Student: The target is bacterial glycine cleavage system H protein: MPSPDDRRYLESHEWHKPEGDLITIGLSQFAVDELADVTYVEFTQAEGAIKAGESFGEIESVKATSDLYCGVDGTIVETNQQVIDNPALVNEDPFGSGWLIRVKPDAADAVEKLMAAEDYDKQAEG

The starting binder is a nanobody: QVQLVESGGGLVQVGGSLRLSCVVSGSVPSLTPVGWYRQAPGKRREMVADIGVLDRIKYAGSVKGRFTISRDNAKKTSYLQMNNVKPEDTGVYYCRLWTLFTYWGQGTQVTVSS

Predicted structure:
Amino acid sequence: MPSPDDRRYLESHEWHKPEGDLITIGLSQFAVDELADVTYVEFTQAEGAIKAGESFGEIESVKATSDLYCGVDGTIVETNQQVIDNPALVNEDPFGSGWLIRVKPDAADAVEKLMAAEDYDKQAEG
Amino acid sequence: QVQLVESGGGLVQVGGSLRLSCVVSGSVPSLTPVGWYRQAPGKRREMVADIGVLDRIKYAGSVKGRFTISRDNAKKTSYLQMNNVKPEDTGVYYCRLWTLFTYWGQGTQVTVSS
């Protein structure tokens, strides 16, 4: 199933979707399928500066614990409390209600340097 | 099944050079983040160098300027070039890959002698 093409992707599987003047970030279906049942999500900070390539939190599943990475420079302005309260939401709707953080980017075109969906799908499948 | 195999370790004189290799076998979606760690007897395993998300490279302060990490995606191989080695560089060097799951190699011994 192809990944949505309205957003850009990191090789670590985080999608980055421009929504107004913010960027919403979550995990791809590939990453969620590999992790299996998500049991815990933690964010390192609720708000504050973040640099491209830095971790913004971690996710734990029955199979593994993995870091979550941000692909843009900016300021975290929101974390998804619903995912903290109900981590299974990441499994149920990873591209929608299972979003993780929202970032106000330093540059308006911050996501353009990230992978398009087609390139991400090819790399993720190996 | 993903496996990491380190090679290139051995005995090297103080001030000398050594090149470590880590070959990844099996199917992985990416060769980043990938890195090198080392452990001396009685000490904690410590980060030496890594290539992180968006190709950010980091070095431990003790090796900066002397060691260089690189990778060859076509060969699925990461390298650690160790120059101007010191006695404190002695230890077992481990390759680590953590794209989604964490994988470790079995390690390769580096011994620096005068």
């Amino acid at each position: 199933m192809p990944s949505p093409d309205d957003r850009r992707y990191l090789e670590s599987h985080e999608w980055h979707k421009p929504e107004g003047d913010l960027i919403t970030i979550g995990l791809s279906q590939f990453a969620v399928d590999e992790l299996a049942d998500v049991t815990y999500v933690e964010f390192t900070q609720a708000e504050g500066a973040i640099k491209a390539g830095e971790s913004f939190g971690e996710i734990e599943s029955v199979k593994a614990t993995s870091d979550l990475y941000c692909g843009v420079d900016g300021t975290i302005v929101e974390t998804n409390q619903q995912v903290i309260d109900n981590p299974a939401l990441v499994n149920e709707d990873p591209f929608g209600s299972g979003w993780l953080i929202r970032v106000k980017p330093d540059a308006a075109d911050a996501v353009e340097k990230l992978m398009a969906a087609e390139d991400y799908d090819k790399q993720a499948e190996g | 099944q993903v496996q990491l195999v380190e090679s290139g370790g051995g005995l090297v004189q103080v001030g000398g050079s050594l090149r470590l290799s880590c070959v990844v076998s099996g199917s992985v979606p990416s060769l980043t983040p990938v890195g090198w760690y080392r452990q001396a007897p009685g000490k904690r395993r410590e980060m030496v160098a890594d290539i992180g998300v968006l190709d950010r490279i980091k070095y431990a302060g003790s090796v900066k300027g002397r060691f260089t990490i690189s990778r060859d995606n076509a060969k699925k191989t990461s390298y650690l070039q160790m120059n101007n080695v010191k006695p404190e560089d002695t230890g077992v060097y481990y390759c680590r890959l953590w794209t989604l799951f964490t994988y470790w190699g079995q390690g390769t011994q580096v011994t620096v002698s005068s």

Where do they meet?

Tutor: Numbering each chain sequentially, the binder's CDR1 lies by target E11, H13 and F30. CDR2 covers target L10, A52, G53, Y69 and G71, while CDR3 reaches helical A31, E34 and L35 and the stretch from K63 to S66. All structures and outcomes here are computed, with no binding measurements behind them.

Student: In the binder, S30 hydrogen-bonds to target E11, V53 touches target L10, G53 and Y69, and L100 meets target A31, E34, L35 and S66. Is predicted binding better after S30→T, V53→S and L100→Y?

Tutor: No, it's far worse, with no reliable pose. Two hydrophobic contacts change together, so neither can be singled out.

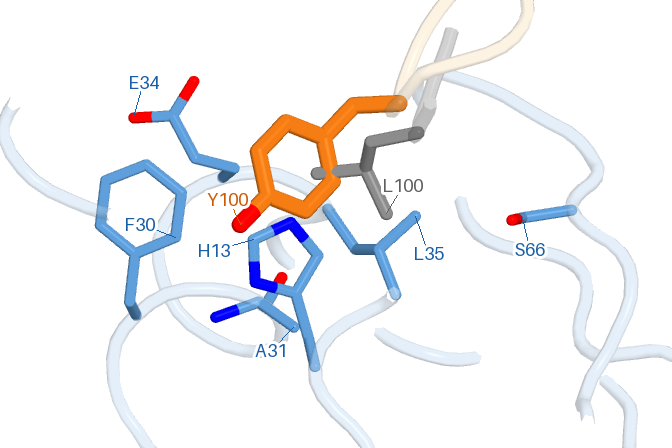
L100→Y overlaid on the earlier pose near target A31, E34 and L35, with the old side chain gray, the new orange and the target blue. Only one of the repeated predictions is pictured each time, with dashes for its possible hydrogen bonds; the text counts only contacts that most of the models share.

Student: L54 in CDR2 rests against target L10, A52 and G71. True or false: L54→K strengthens predicted binding.

Tutor: False; it gets much weaker, and no placement is dependable. That nonpolar patch probably offers nothing to compensate for burying a charge.

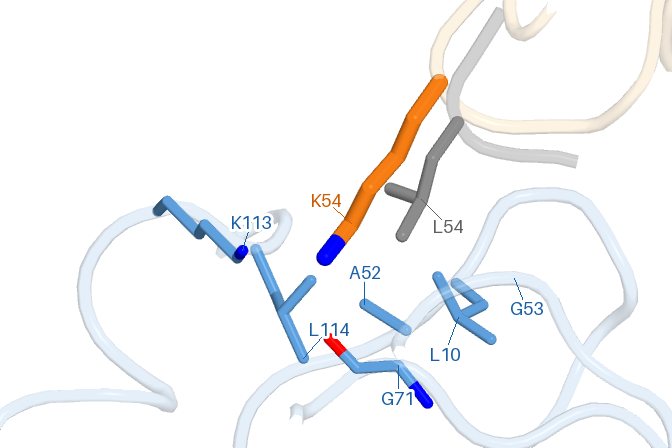
L54→K overlaid on the earlier pose near target L10, A52 and G71.

Student: Binder P33 grazes target Y69, binder G52 has no steady partner, and R56 touches target G53 and hydrogen-bonds to target A52's backbone. Is predicted binding gained or reduced with P33→N, G52→F and R56→K?

Tutor: Greatly reduced, with the pose left uncertain. Replacing proline or glycine could reshape the loops, but the cause isn't isolated.

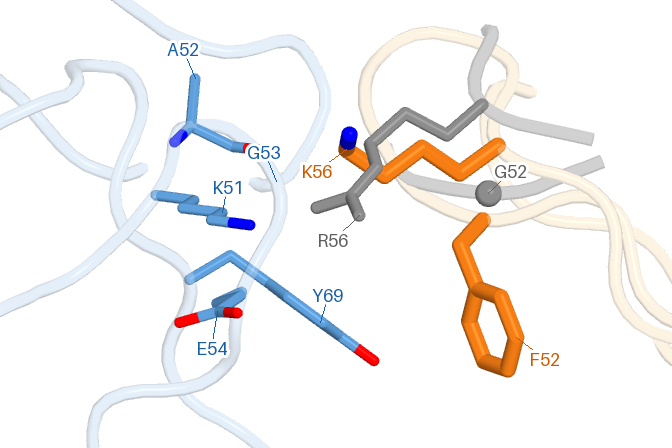
R56→K and G52→F near target A52, G53 and Y69.

Student: In CDR1, V28 makes no lasting contact and P29 touches target H13 and F30. Is modelled binding better after V28→P and P29→S?

Tutor: Better, yes, and this becomes the working design. P28 stays free, while S29 keeps target F30 and makes a backbone hydrogen bond to target Q123. Binder L31's backbone now bonds to target E11, and binder T99 meets target S12. Shifting the proline may settle the loop differently.

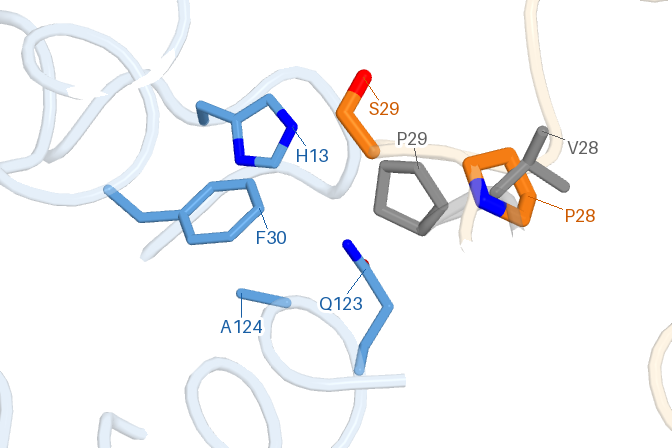
P29→S and V28→P near target H13, F30 and Q123.

Student: F101 in CDR3 lies against target E34, K63 and A64. True or false: F101→R strengthens predicted binding.

Tutor: False; it gets weaker. Arginine only brushes target A64 and forms no salt bridge with E34. The position seems to favor nonpolar packing.

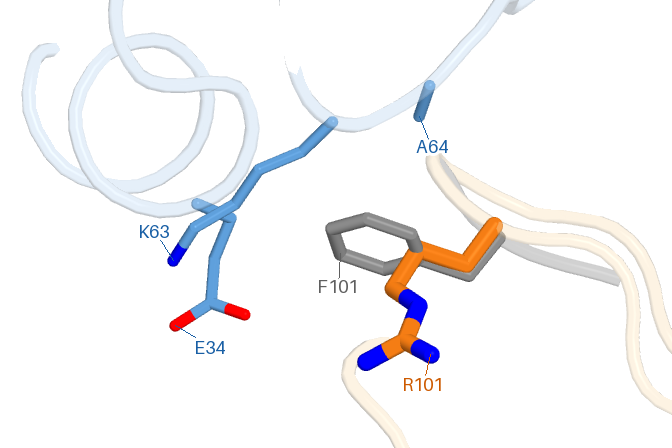
F101→R near target E34, K63 and A64.

Student: L100 now nestles among target H13, A31, E34 and L35. Is predicted binding gained or reduced with L100→S?

Tutor: Sharply reduced, and no convincing pose emerges. Serine is probably too small and polar to fill leucine's space.

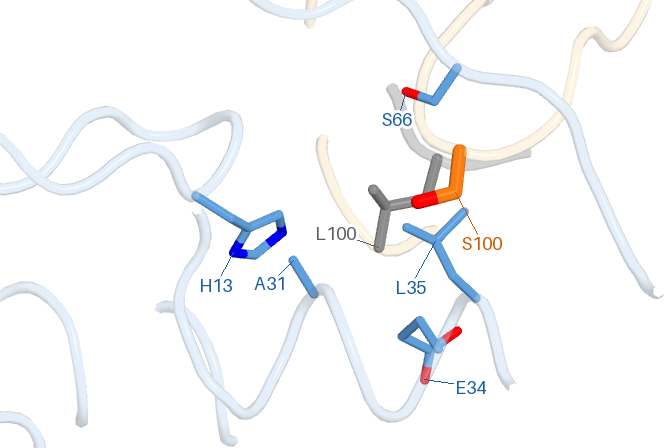
L100→S near target H13, A31, E34 and L35.

Student: T32 in CDR1 hydrogen-bonds to target E11. Is predicted binding better after T32→Y?

Tutor: No, it's far worse. Tyrosine touches E11 without that bond. Binder S29 gains packing with target Q123, but binder S30, L31 and T99 lose contacts at target E11 and S12. The ring probably crowds this loop.

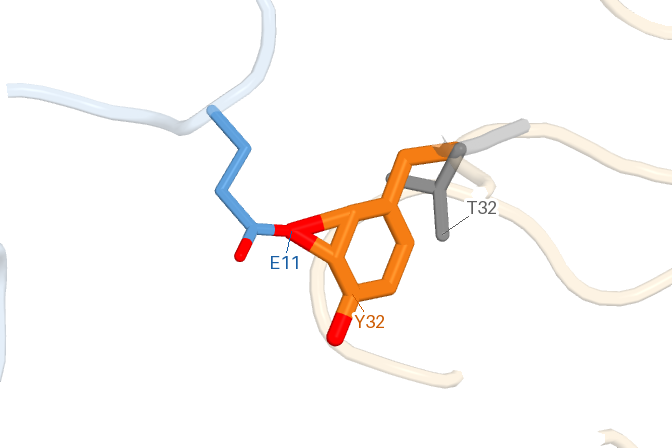
T32→Y beside target E11.

Student: Back to L100, between target H13 and the helix. True or false: L100→N strengthens predicted binding.

Tutor: False; it gets much weaker. Asparagine hydrogen-bonds to target S66 but gives up leucine's packing, and binder S30, R56 and T99 lose contacts too. Similar size apparently isn't enough without hydrophobic character.

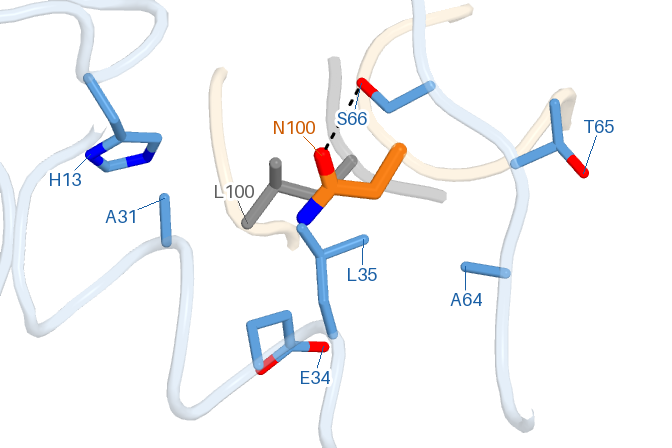
L100→N near target A31, L35 and S66.

Student: Binder V53 and L54 cover the patch around target L10, and T99 touches target S12. Is predicted binding gained or reduced with V53→A, L54→R and T99→D?

Tutor: Heavily reduced, without a trustworthy pose. A positive charge at 54 could suffice, as lysine suggests, though the other mutations may contribute.

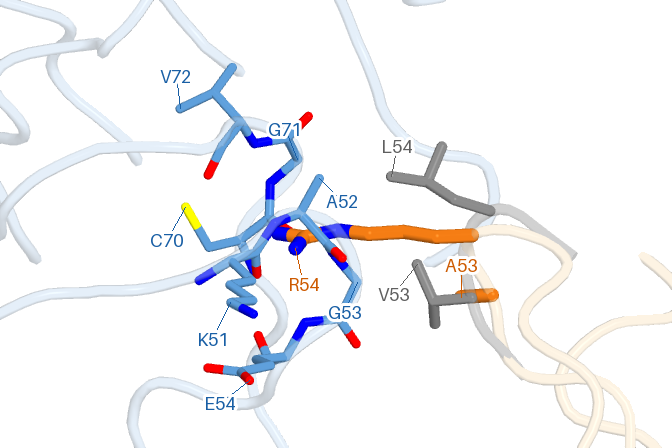
L54→R and V53→A overlaid on the earlier pose near target A52, G53 and G71.

Student: S29 contacts target F30 and Q123, and F101 contacts target E34, K63 and A64. Is modelled binding better after S29→R and F101→W?

Tutor: No, it's far worse. R29 keeps target F30 and forms a salt bridge with E34, while W101 retains only K63. The bridge evidently can't rescue the pair, and either bulky residue could be responsible.

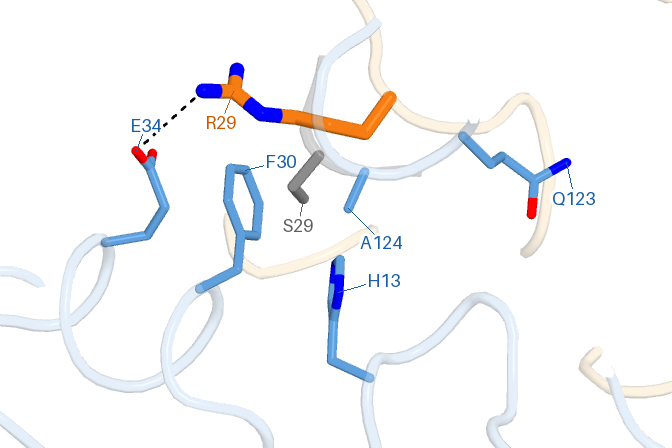
S29→R near target F30, E34 and Q123.

Student: Binder S30 touches and hydrogen-bonds to target E11. True or false: S30→G strengthens predicted binding.

Tutor: False; it's essentially unchanged, so the working design keeps serine. Glycine just skims target Q123, and binder L31 loses its bond to target E11. Binder P28, however, gains target F30, Q123 and A124, which may compensate.

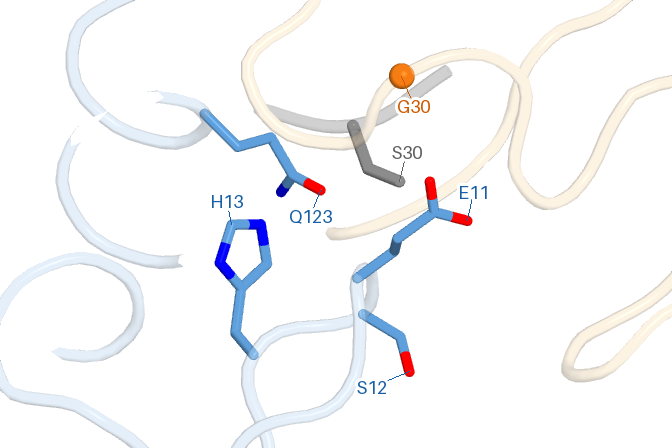
S30→G near target E11 and Q123.

Student: With binder S30 on target E11 and V53 on target L10, G53 and Y69, is predicted binding gained or reduced with S30→A and V53→R?

Tutor: Much reduced, and the pose is unresolved. Since glycine is tolerated at 30, the likelier cause is a long, charged residue in valine's place.

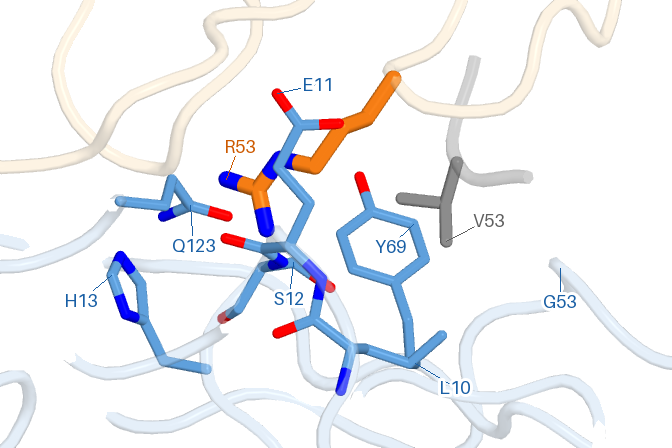
V53→R overlaid on the earlier pose near target L10, G53 and Y69.

Student: Again T32, with its hydrogen bond to target E11. Is predicted binding better after T32→V?

Tutor: Better, yes, and the working design takes it. Valine rests against E11, although both that bond and others from binder S30 and L31 disappear. Valine keeps threonine's branched shape, so fit may matter more than the hydroxyl. The contacts alone don't explain the gain.

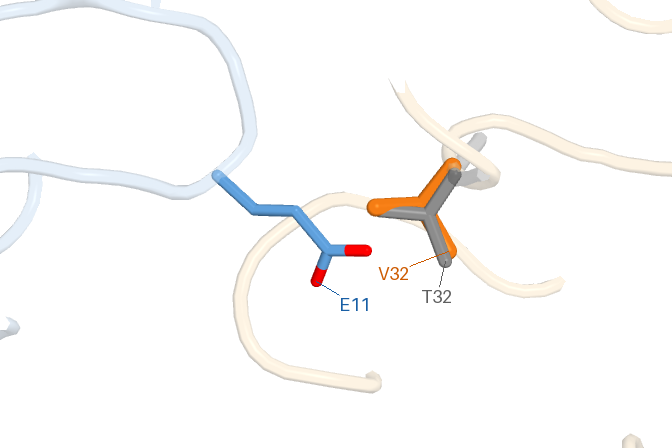
T32→V beside target E11.

Student: R56 in CDR2 now leans on target G53. True or false: R56→Y strengthens predicted binding.

Tutor: False; it's about the same, and arginine stays. Tyrosine covers target A52 and G53, suggesting that the charge isn't essential.

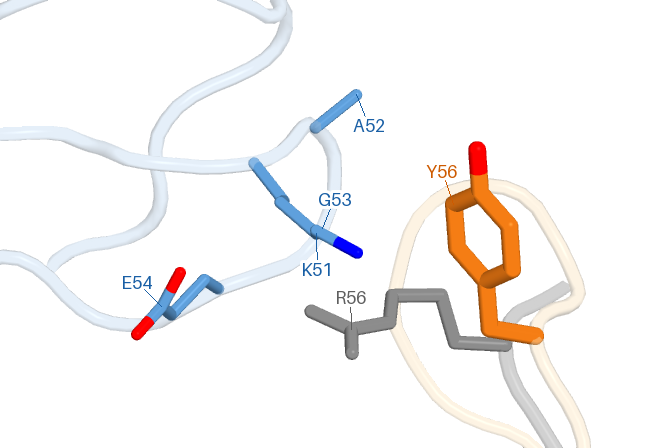
R56→Y near target A52 and G53.

Student: L54 meets target L10, A52 and G71, with R56 on target G53. Is predicted binding gained or reduced with L54→F and R56→A?

Tutor: Strongly reduced, with no credible pose. The ring may be too bulky, or alanine may remove useful support; this variant can't distinguish them.

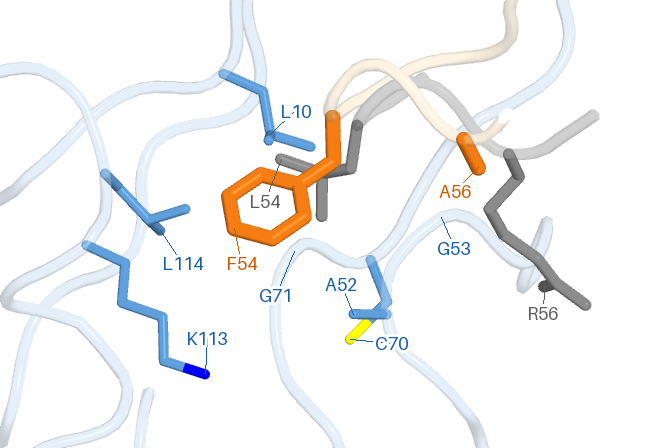
L54→F and R56→A near target L10, A52, G53 and G71.

Student: V32 sits against target E11. Is modelled binding better after V32→M?

Tutor: No, it's worse. Methionine reaches target S12 as well, but neighboring hydrogen bonds rearrange: binder S29 loses one to target H13, and binder T99 trades packing with S12 for a backbone bond to target S66. As with tyrosine, extra size seems disruptive.

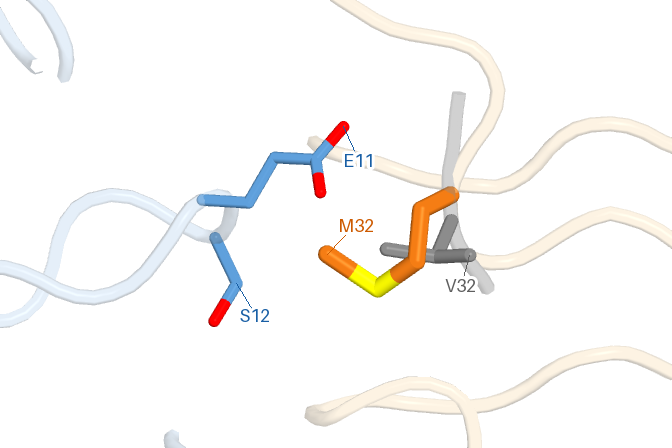
V32→M near target E11 and S12.

Student: S29 contacts target H13 and F30, R56 target G53, and L100 target H13, A31, E34 and L35. True or false: S29→N, R56→K and L100→F together strengthen predicted binding.

Tutor: False; it weakens. N29 keeps H13 and trades F30 for a hydrogen bond to E34, K56 holds its contact, and F100 adds target S66. Yet binder S30, P33 and T99 lose packing. Larger residues may be displacing their neighbors, though no single mutation is isolated.

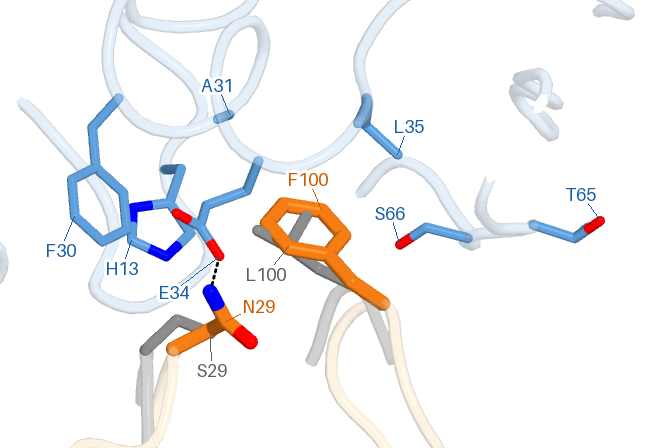
L100→F and S29→N near target H13, E34, L35 and S66.

Student: Binder S30 hydrogen-bonds to target E11's backbone, binder L31 grazes E11, and F101 touches target E34, K63 and A64. Is predicted binding gained or reduced with S30→G, L31→F and F101→M?

Tutor: Gained, so all three enter the working design. In the binder, G30 has no steady partner, F31 still only grazes target E11, and M101 keeps just target E34. S29 gains a hydrogen bond to E34 but leaves target F30, and T99 leaves target S12. These contacts don't clearly explain the improvement. Glycine alone was neutral earlier, and the credit remains unassigned.

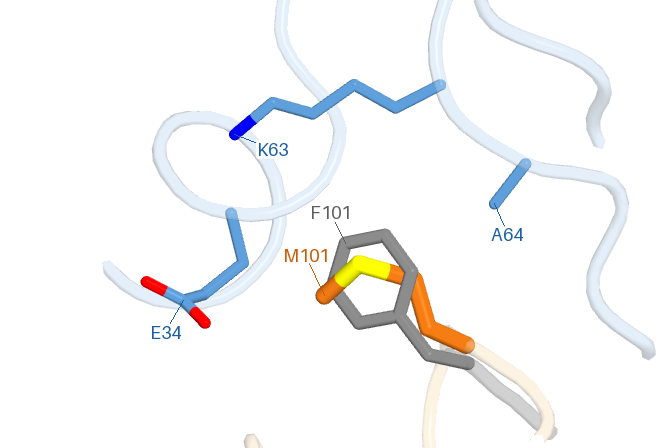
F101→M near target E34, K63 and A64.

Student: L100 still sits among target H13, A31, E34 and L35. Is predicted binding better after L100→V?

Tutor: No, it's far worse. Valine keeps only L35, and binder S29 loses its bond to E34, despite some new contacts elsewhere. Valine is hydrophobic but probably too short to span the pocket.

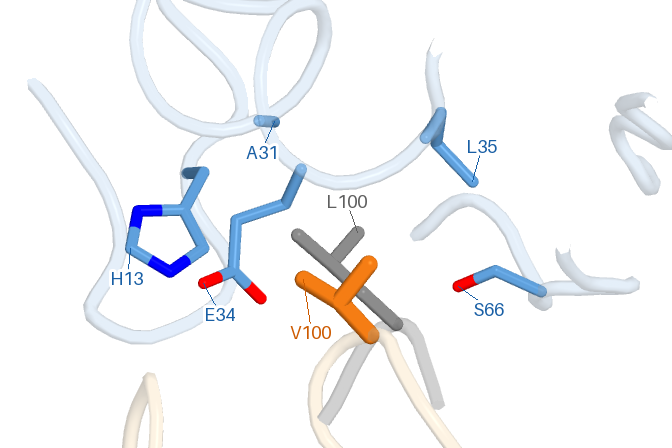
L100→V near target H13, A31, E34 and L35.

Student: Which design is best overall?

Tutor: The one carrying V28→P, P29→S, S30→G, L31→F, T32→V and F101→M. It has a confident modelled interface and is predicted to bind far better than the start: QVQLVESGGGLVQVGGSLRLSCVVSGSPSGFVPVGWYRQAPGKRREMVADIGVLDRIKYAGSVKGRFTISRDNAKKTSYLQMNNVKPEDTGVYYCRLWTLMTYWGQGTQVTVSS

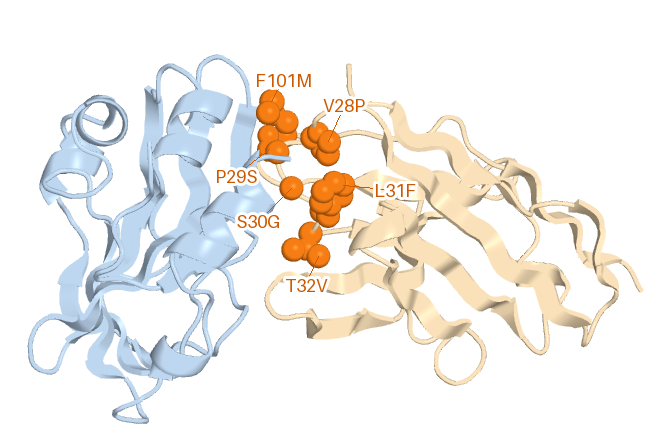
The final complex, with the target pale blue, the binder pale orange and side chains that differ from the start as orange spheres.

Student: So what does this target want from a binder?

Tutor: The predictions favor two hydrophobic anchors. One is L100, against target H13, A31, E34 and L35. The other is V53 with L54, on the patch around target L10, although position 53 only ever changes alongside others. Beside them, arginine or tyrosine serves at 56.

Near target E11, they favor compact valine at binder position 32. In the final model, the binder's framework R71 forms a salt bridge with E11, its P33 touches target Y69, and its S29 hydrogen-bonds to target H13 and E34. Nonpolar methionine or phenylalanine suits 101, while 30 needs no side chain.

They disfavor charge in the CDR2 anchor, arginine at 101, bulk at 32, and shorter or polar residues at 100. On this surface, a new hydrogen bond or salt bridge is not expected to make up for lost packing at the anchors.